The binder covers a largely nonpolar patch on a Coenzyme Q-binding protein COQ10 START domain-containing protein from Caldivirga. The patch is built mainly from loops and a helical stretch, with exposed prolines and leucines alongside asparagines and an arginine.

The target sequence is: MIQFTVSKRTSIPKDTLWSLVSRVEDYPKYWHGHREVKVIGSSGGKLLVNIRFAFNGPLNHGTAYVELGNYTVTFNFLKGPFKGTHIIKVKDGELTSEWNIKLNPLLTPMSKWIINHFKQGSEHALERIIKDAELIMKTPSS

The starting design, a 92-residue minibinder, is: DDFSLDDFSPEELRAYLRRVLRVLRAILAAGEEIPDDTYNGLWELLVRFPGQDEDPEAFLEENEEAVRRPLREAARENPEAYRHIRDYLDAQ

Co-folded model of the target and the binder:
């Protein structure tokens, strides 16, 4: 079981952050470990997405249900290189990425590499979101 | 940033596969279930050996309980998901 949380403090209002965080198909812009996120359907208030992960090897495609609400996005990974959750939370003053996943046995020999890259990838993703939110606040007519 | 098995030498891929098989054997010995998509991904590893046009039969014989039997069972339960594995096993 891999569990970790990454947080960034920010002065950006939560509604501005939410306008970016809620755009599920844009996640490859922020989490470069997600090369593609495509909504293929919806059921029971959840989005069903296909994800292509940024590695060349077995299980580099997967699916997830995505829930949106209360300034929270929850990916529930169903198929692919791992199962479990990734939760992105938006608050005034703080943006967080929380991972709770279990690797498929095919990827277990690379678990240390994966943990480090997911931590770094989430730190960079939160920085990219905050930077884009700053640009929105500078150019409100765009 | 990308993880790529294409960067592995043939020796590194074989060592990686042995580590995967050790994990699978441990899960099976504990009486736990292997995730549904694992054996399709394991097939991708078996055919990815650099320069390998080899028949995987010798490897499967050495790994009957950890690999061949679970592959056969997975292919019976989900024939369409494991079509290429099923086609190979049916040729036996």
């Amino acid at each position: 079981m891999i569990q970790f949380t990454v947080s960034k403090r920010t002065s950006i209002p939560k509604d501005t952050l939410w306008s970016l965080v809620s755009r599920v198909e844009d996640y490859p812009k922020y989490w470069h470990g997600h090369r593609e996120v495509k909504v293929i359907g919806s059921s029971g208030g959840k989005l069903l997405v296909n994800i292509r992960f940024a590695f060349n090897g077995p299980l580099n495609h997967g699916t997830a249900y995505v829930e949106l609400g209360n300034y929270t996005v929850t990916f529930n990974f169903l198929k692919g290189p791992f199962k479990g959750t990734h939760i992105i939370k938006v608050k005034d003053g703080e943006l967080t990425s929380e991972w709770n996943i279990k690797l498929n046995p095919l990827l277990t020999p690379m678990s240390k590499w994966i943990i480090n890259h997911f931590k770094q990838g989430s730190e960079h993703a939160l920085e990219r979101i905050i930077k884009d939110a700053e640009l929105i606040m500078k150019t409100p007519s765009s | 940033d990308d993880f790529s098995l294409d960067d592995f030498s043939p020796e590194e891929l074989r060592a990686y596969l042995r580590r995967v098989l050790r994990v699978l054997r441990a899960i099976l010995a504990a009486g736990e279930e292997i995730p549904d998509d694992t054996y399709n991904g394991l097939w991708e590893l078996l055919v990815r050996f650099p320069g390998q046009d080899e028949d995987p039969e010798a490897f499967l014989e050495e790994n009957e309980e950890a690999v061949r039997r679970p592959l056969r069972e997975a292919a019976r339960e989900n024939p369409e998901a494991y079509r290429h594995i099923r086609d190979y096993l049916d040729a036996q």

All structures and binding outcomes here are predicted, and none is measured. Each variant is compared with the parent sequence, meaning the best design so far.

What happens with D37S and L45W? The binder's loop residue Asp37 touches target Leu59 and hydrogen-bonds to Asn104 and the Gly80 backbone, while Leu45, in helix 2, rests on target Pro58. The variant is predicted to bind far more weakly and is dropped. No reliable complex emerges. Serine may be too short or tryptophan too bulky, but their effects cannot be separated.

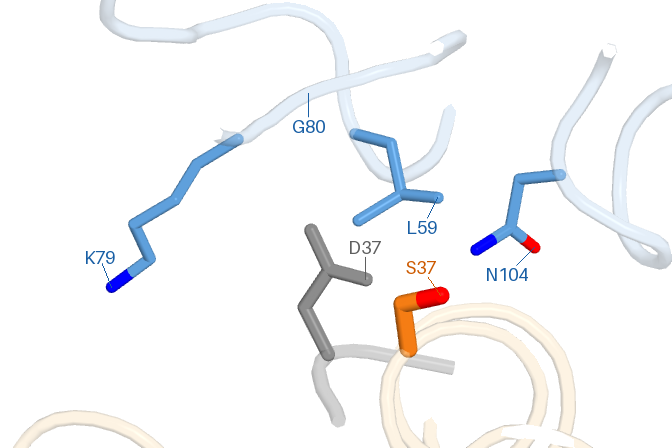
D37S is overlaid on the parent's pose near target Leu59, Lys79, Gly80 and Asn104, with the old side chain gray, the new one orange and target residues blue. Here and below, any dashes link polar atoms that lie close in one sampled model; only those that persist from model to model count as bonds in the text.

How do S4D and D6S fare in the binder's N-terminal loop? Ser4 only grazes target Asn56, whereas Asp6 hydrogen-bonds to it. Predicted binding is about the same, so the parent sequence stays. Asp4 now makes the hydrogen bond and Ser6 hardly reaches Asn56, which suggests an even trade.

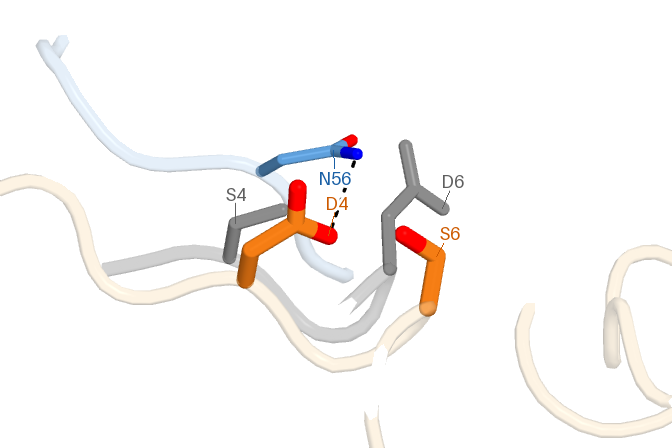
S4D and D6S are shown beside target Asn56.

What about L46D, Q52F and A81L? The binder's Leu46 is in helix 2, Gln52 and Ala81 are in loops, and none has a lasting target contact. This variant is expected to bind much more weakly and is set aside. Its placement is uncertain, and direct contacts do not explain the loss. A charge replacing Leu46 might disturb the binder's own fold.

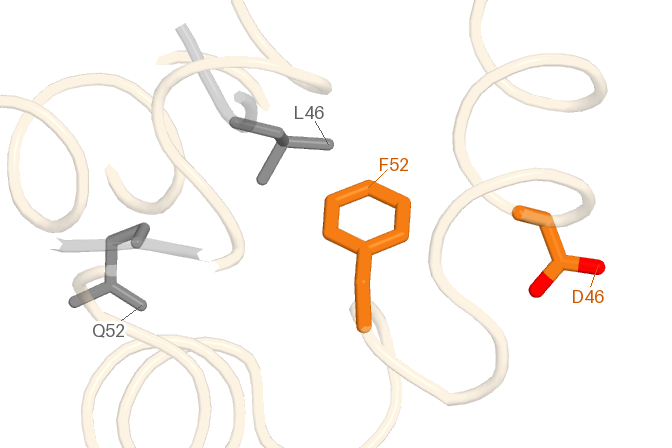
L46D and Q52F are overlaid on the parent's pose, with no target residue close enough to draw.

What do F3M, D37V and L42R do together? Binder Phe3 lies against target Phe55, Met110 and Trp113 and pairs its backbone with Asn56. Asp37 meets target Leu59, Gly80 and Asn104, and Leu42 in helix 2 touches target Leu106. The prediction has the variant binding far more weakly, and it is discarded. It finds no dependable position, perhaps partly because a charged arginine is a poor partner for Leu106.

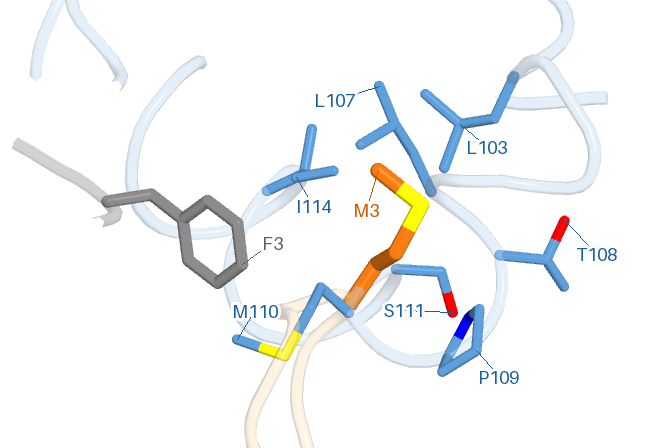
F3M is overlaid on the parent's pose among target residues including Leu107, Pro109, Met110 and Ile114.

Do L24W and E44G alter the fit? Leu24 in the binder's helix 1 touches target Pro105, and Glu44 in helix 2 lies against target Pro58. Predicted to bind much more weakly, this variant is not kept. Its contacts cannot be read with confidence. Tryptophan could crowd Pro105, while glycine removes a side chain and may loosen the helix.

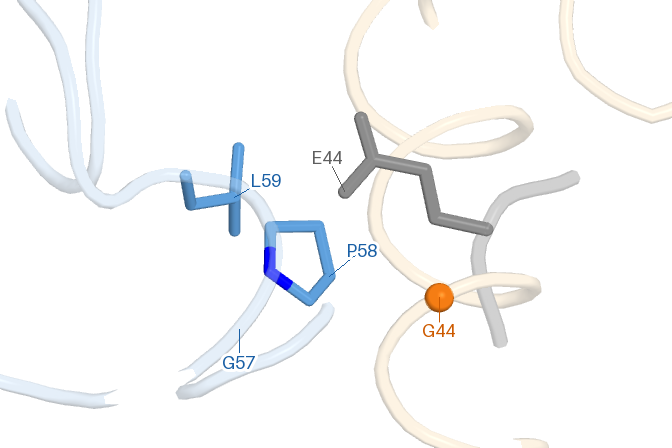
E44G is shown with target Gly57, Pro58 and Leu59.

What follows from L5F and D6K? Binder Leu5 touches target Pro58 and forms a backbone hydrogen bond with Asn56, which binder Asp6 also bonds to. The variant is predicted to bind more tightly and becomes the parent sequence.

Phe5 keeps the backbone bond and spreads across target Gly57, Pro58 and Leu107, while Lys6 only brushes Asn56. Elsewhere, binder Arg19 gains a hydrogen bond to the target's Pro109 backbone, and binder Phe49 meets Pro58. The ring's broader nonpolar coverage is a plausible cause, though neither change is tested alone.

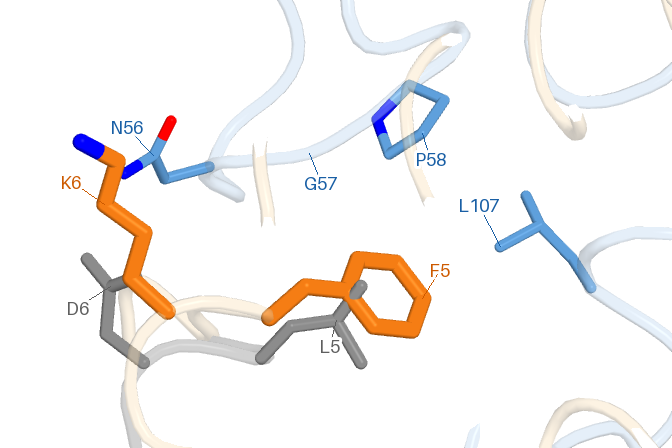
L5F and D6K are shown with target Asn56, Gly57, Pro58 and Leu107.

How does the design respond to F5R, V20I and E44Q? Binder Phe5 covers target Gly57, Pro58 and Leu107, Val20 in helix 1 sits against Leu106 and Pro109, and Glu44 touches Pro58. It is modelled as binding far more weakly, so the changes are dropped. No trustworthy arrangement appears. Arginine may suit the nonpolar site poorly, and isoleucine may need more room than valine.

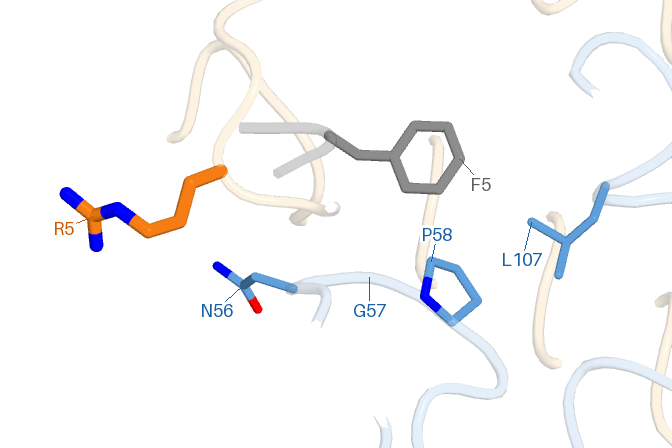
F5R is overlaid on the parent's pose beside target Asn56, Gly57, Pro58 and Leu107.

And F3Y, V20I and L45A? Here the binder's Phe3 ring touches target Phe55 and Met110, Val20 meets Leu106 and Pro109, and Leu45 meets Pro58 and Leu106. The combination is predicted to bind much more weakly and is rejected. The complex is too uncertain to inspect. Alanine probably leaves a gap, and V20I, shared with the previous variant, is a suspect without being isolated.

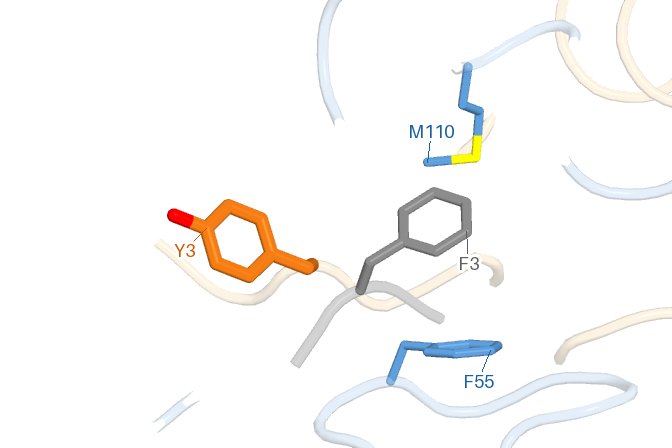
F3Y is overlaid on the parent's pose next to target Phe55 and Met110.

What is the effect of L24M and T38N? Both original binder residues touch target Pro105, and Thr38, in helix 2, also hydrogen-bonds to target Asn104. The variant is computed to bind far more weakly, leaving the parent sequence in place. It has no well-defined binding position. Asparagine may not reproduce threonine's bonding geometry, and flexible methionine may fit the proline less snugly.

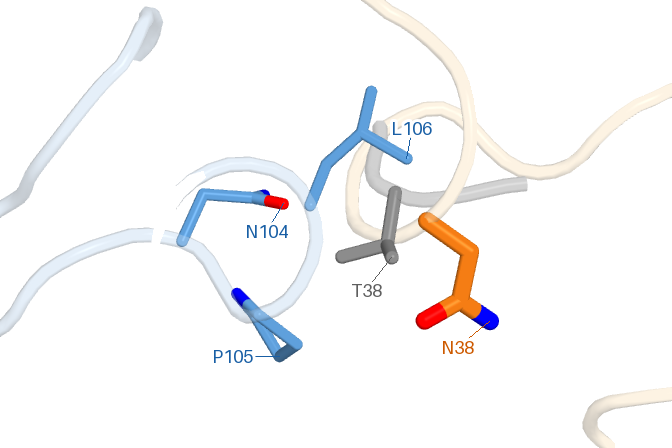
T38N is overlaid on the parent's pose with target Asn104, Pro105 and Leu106.

Where do F3Y, R19K and E44P lead? The binder's Phe3 ring contacts target Phe55 and Met110, Arg19 in helix 1 lies on Pro109 and bonds to its backbone, and Glu44 touches Pro58. The result is predicted to bind more weakly and is not retained.

Tyr3 keeps the backbone pairing with target Asn56 and touches Met110 and Trp113, but no longer Phe55. Lys19 reaches Pro109 without the hydrogen bond, Pro44 has no stable contact, and binder Ser4 loses a bond to Asn56. Proline may also distort helix 2. Since a complex still forms in the model, F3Y alone probably does not explain the earlier, larger loss.

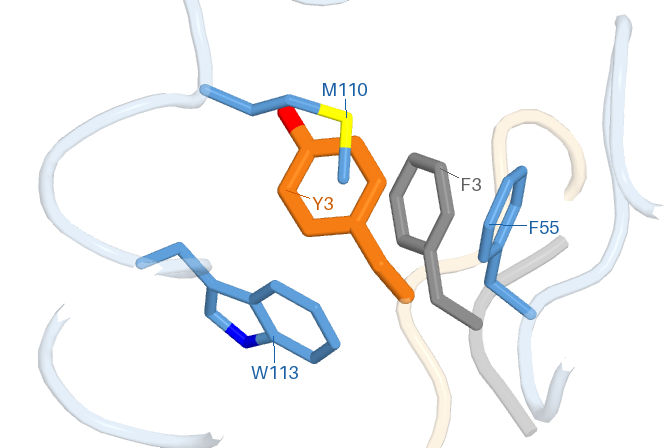
F3Y is shown with target Phe55, Met110 and Trp113.

What comes of W43A, A58E and A66V? These binder positions lie in helices 2, 3 and 4, respectively, and none consistently touches the target. The variant is expected to bind more tightly, and all three changes enter the parent sequence. The new residues make no lasting target contact either. Binder Tyr16 gains contact with target Leu106, while Arg19 loses its hydrogen bond to Pro109. These shifts do not clearly explain the gain, which may arise from how the binder's helices settle together.

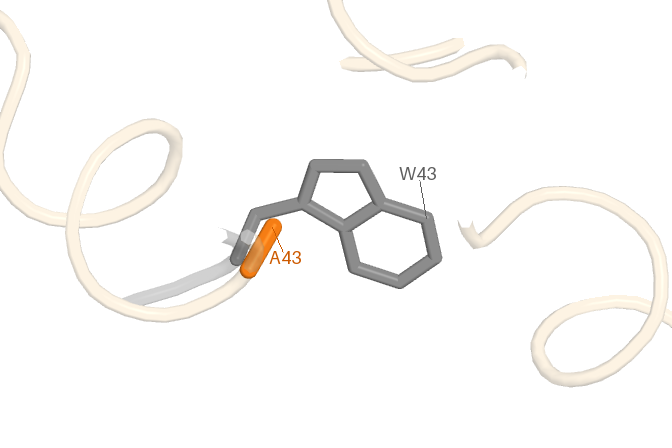
W43A is shown with no target residue close enough to draw.

How do Y16V, G41M and L42M turn out? Tyr16, in the binder's helix 1, hydrogen-bonds to the target's Leu106 backbone and lies against Leu106, Pro109 and Met110. In helix 2, Gly41 skims target Pro58 and Leu106, and Leu42 touches Leu106. The variant is predicted to bind far more weakly and is discarded. No credible complex results. Valine lacks tyrosine's reach and hydroxyl, and there may be no space for methionine at position 41.

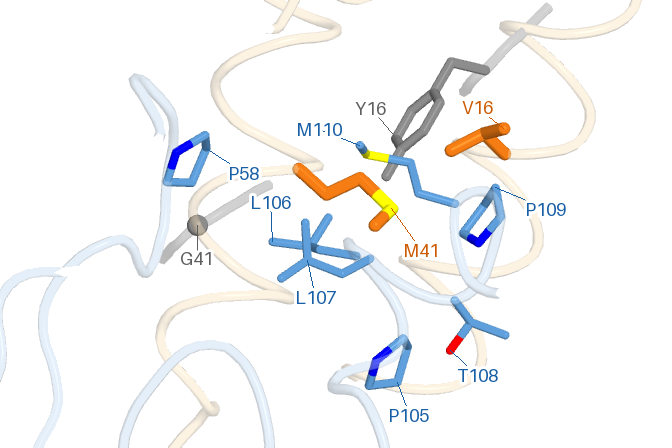
Y16V and G41M are overlaid on the parent's pose with target Pro58 and Pro105 through Met110.

What if the changes are S4F and E44A? In this parent sequence, Ser4 hydrogen-bonds to target Asn56 and Glu44 rests against target Pro58. The modelled variant binds more weakly, so neither change stays. Phe4 contacts target Met110 instead, and Ala44 scarcely reaches Pro58. Binder Phe3 loses both Met110 and its backbone bond to Asn56, and Asp2 loses target Ala54. The new ring seems to compete with its neighbour and displace the loop.

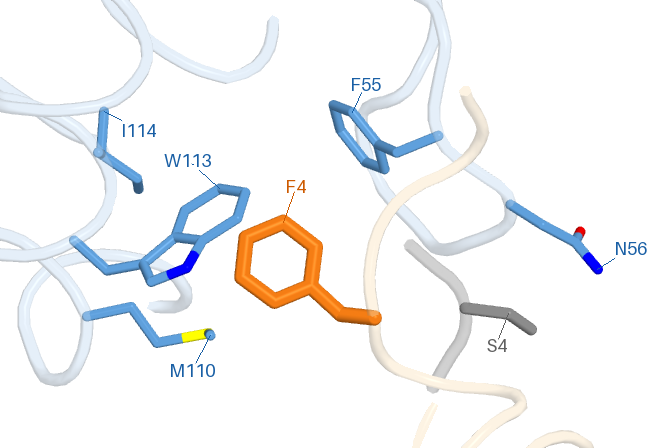
S4F is shown with target Phe55, Asn56, Met110, Trp113 and Ile114.

Do Y16F and L42V make a difference? Both original binder residues touch target Leu106, and Tyr16 also bonds to its backbone. The variant is predicted to bind more weakly and is set aside. Phe16 keeps the ring contacts with target Leu106, Pro109 and Met110 but loses the hydrogen bond. Val42 only grazes Leu106, and binder Phe5 loses target Leu107. The missing hydroxyl and the shorter side chain could each contribute.

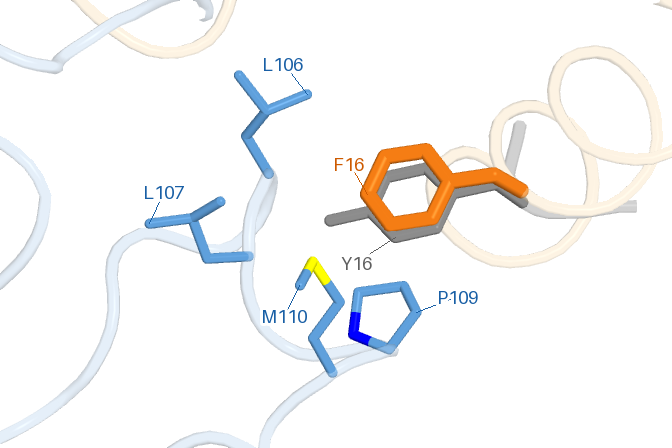
Y16F is shown with target Leu106, Leu107, Pro109 and Met110.

What do F5L, V23H and D37E bring? Binder Phe5 spans target Gly57, Pro58 and Leu107, Val23 in helix 1 touches Pro105 and Thr108, and Asp37 now contacts only Leu59. The variant is expected to bind more weakly, and the parent sequence stands.

Leu5 retains the backbone bond to target Asn56 but loses the ring's contacts. His23 gains a hydrogen bond to Thr108 while leaving Pro105, and Glu37 still touches Leu59. Reduced coverage of the prolines is a likely reason, consistent with the earlier gain when Phe5 arrives.

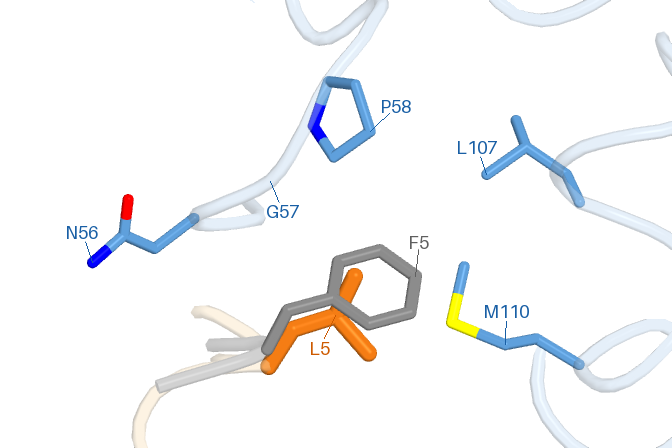
F5L is shown with target Asn56, Gly57, Pro58, Leu107 and Met110.

How about D2T, Y16N and V23L? The binder's loop residue Asp2 forms a salt bridge with target Arg35 and touches Ala54. Tyr16 engages target Leu106, Pro109 and Met110, and Val23 meets Pro105 and Thr108. Predicted to bind far more weakly, the variant is dropped.

Thr2 touches target Ala54 and Phe55 without the salt bridge, and Asn16 merely brushes Pro109. Leu23 keeps valine's partners, although binder Ile27 loses Pro105. Losing the charge pair and the tyrosine contacts probably outweighs a regained bond from binder Asp37 to the target's Gly80 backbone.

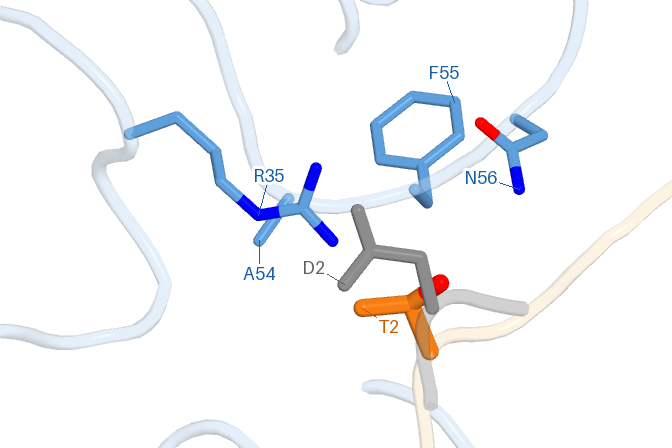
D2T is shown with target Arg35, Ala54, Phe55 and Asn56.

What results from F3V, R19V and V20F? The binder's Phe3 ring sits against target Phe55, Met110 and Trp113, Arg19 touches Pro109, and Val20 meets Leu106 and Pro109. The variant is computed to bind much more weakly and goes no further. It cannot be placed reliably. Valine may underfill the site at position 3, while phenylalanine may overfill position 20, as suspected for isoleucine.

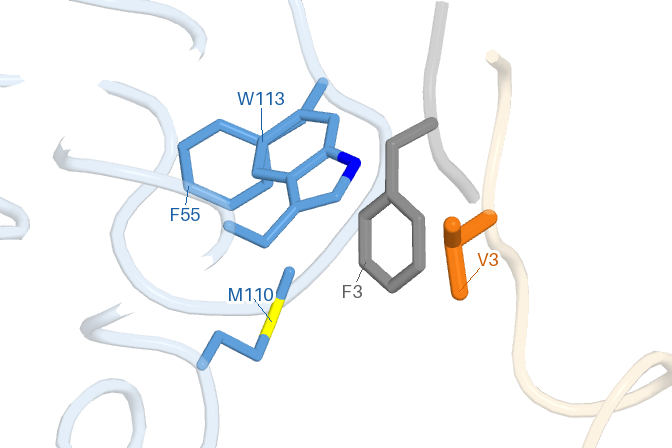
F3V is overlaid on the parent's pose with target Phe55, Met110 and Trp113.

How do I27L and P35M compare? Ile27 in the binder's helix 1 and Pro35 in the following loop both touch target Pro105. Predicted binding is essentially unchanged, and the parent sequence is kept. Leu27 preserves the contact, while Met35 leaves it and just skims target Lys83. Binder Glu32 gains a salt bridge with target Lys102, and Tyr16 loses its nonpolar contact with Leu106, so gains and losses may cancel.

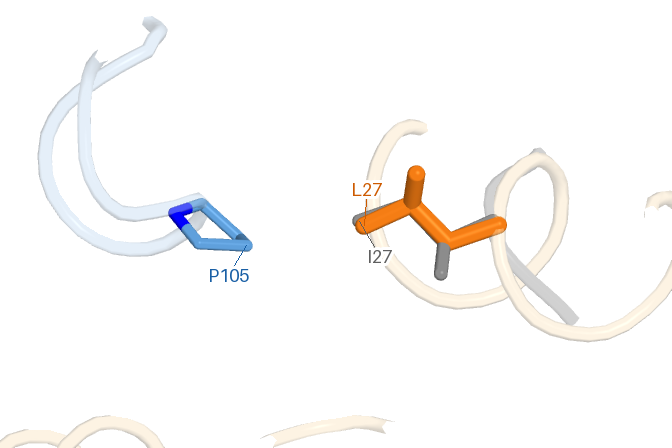
I27L is shown beside target Pro105.

Which design comes out best? It carries L5F, D6K, W43A, A58E and A66V, has a confidently modelled interface, and is predicted to bind far more tightly than the starting design.

Its sequence is: DDFSFKDFSPEELRAYLRRVLRVLRAILAAGEEIPDDTYNGLAELLVRFPGQDEDPEEFLEENEEVVRRPLREAARENPEAYRHIRDYLDAQ

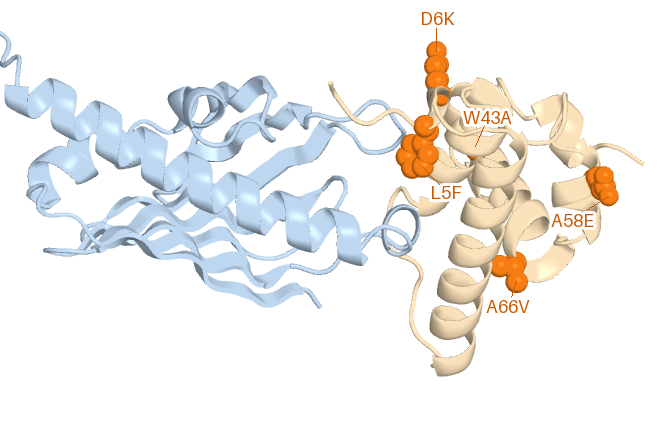
The final complex is shown with the target pale blue, the binder pale orange and the side chains that differ from the start as orange spheres.

What does this target want from a binder? Because changes come in groups, the preferences at single positions are inferences. In the binder's N-terminal loop, the predictions favor an acid at position 2 facing target Arg35 and a small polar residue at 4 for Asn56. They favor phenylalanines at 3 and 5, whose backbones pair with Asn56. The first ring meets target Phe55, Met110 and Trp113, and the second covers Gly57, Pro58 and Leu107.

Along the helices, the predictions favor tyrosine at 16, offering both a ring and a hydrogen bond to target Leu106, and threonine at 38 for Asn104. Aliphatic side chains at 20, 23, 24, 27, 42 and 45 cover the target's prolines and Leu106, with Arg19 and Glu44 lying against Pro109 and Pro58. Positions 6, 27 and 35 allow some variation, and changes outside the interface can move predicted binding either way.

The predictions argue against extra bulk at binder positions 4, 20, 24 and 41, charges in place of the nonpolar residues at 5, 42 and 46, glycine or proline at 44, and smaller side chains in place of the rings at 3, 5 and 16.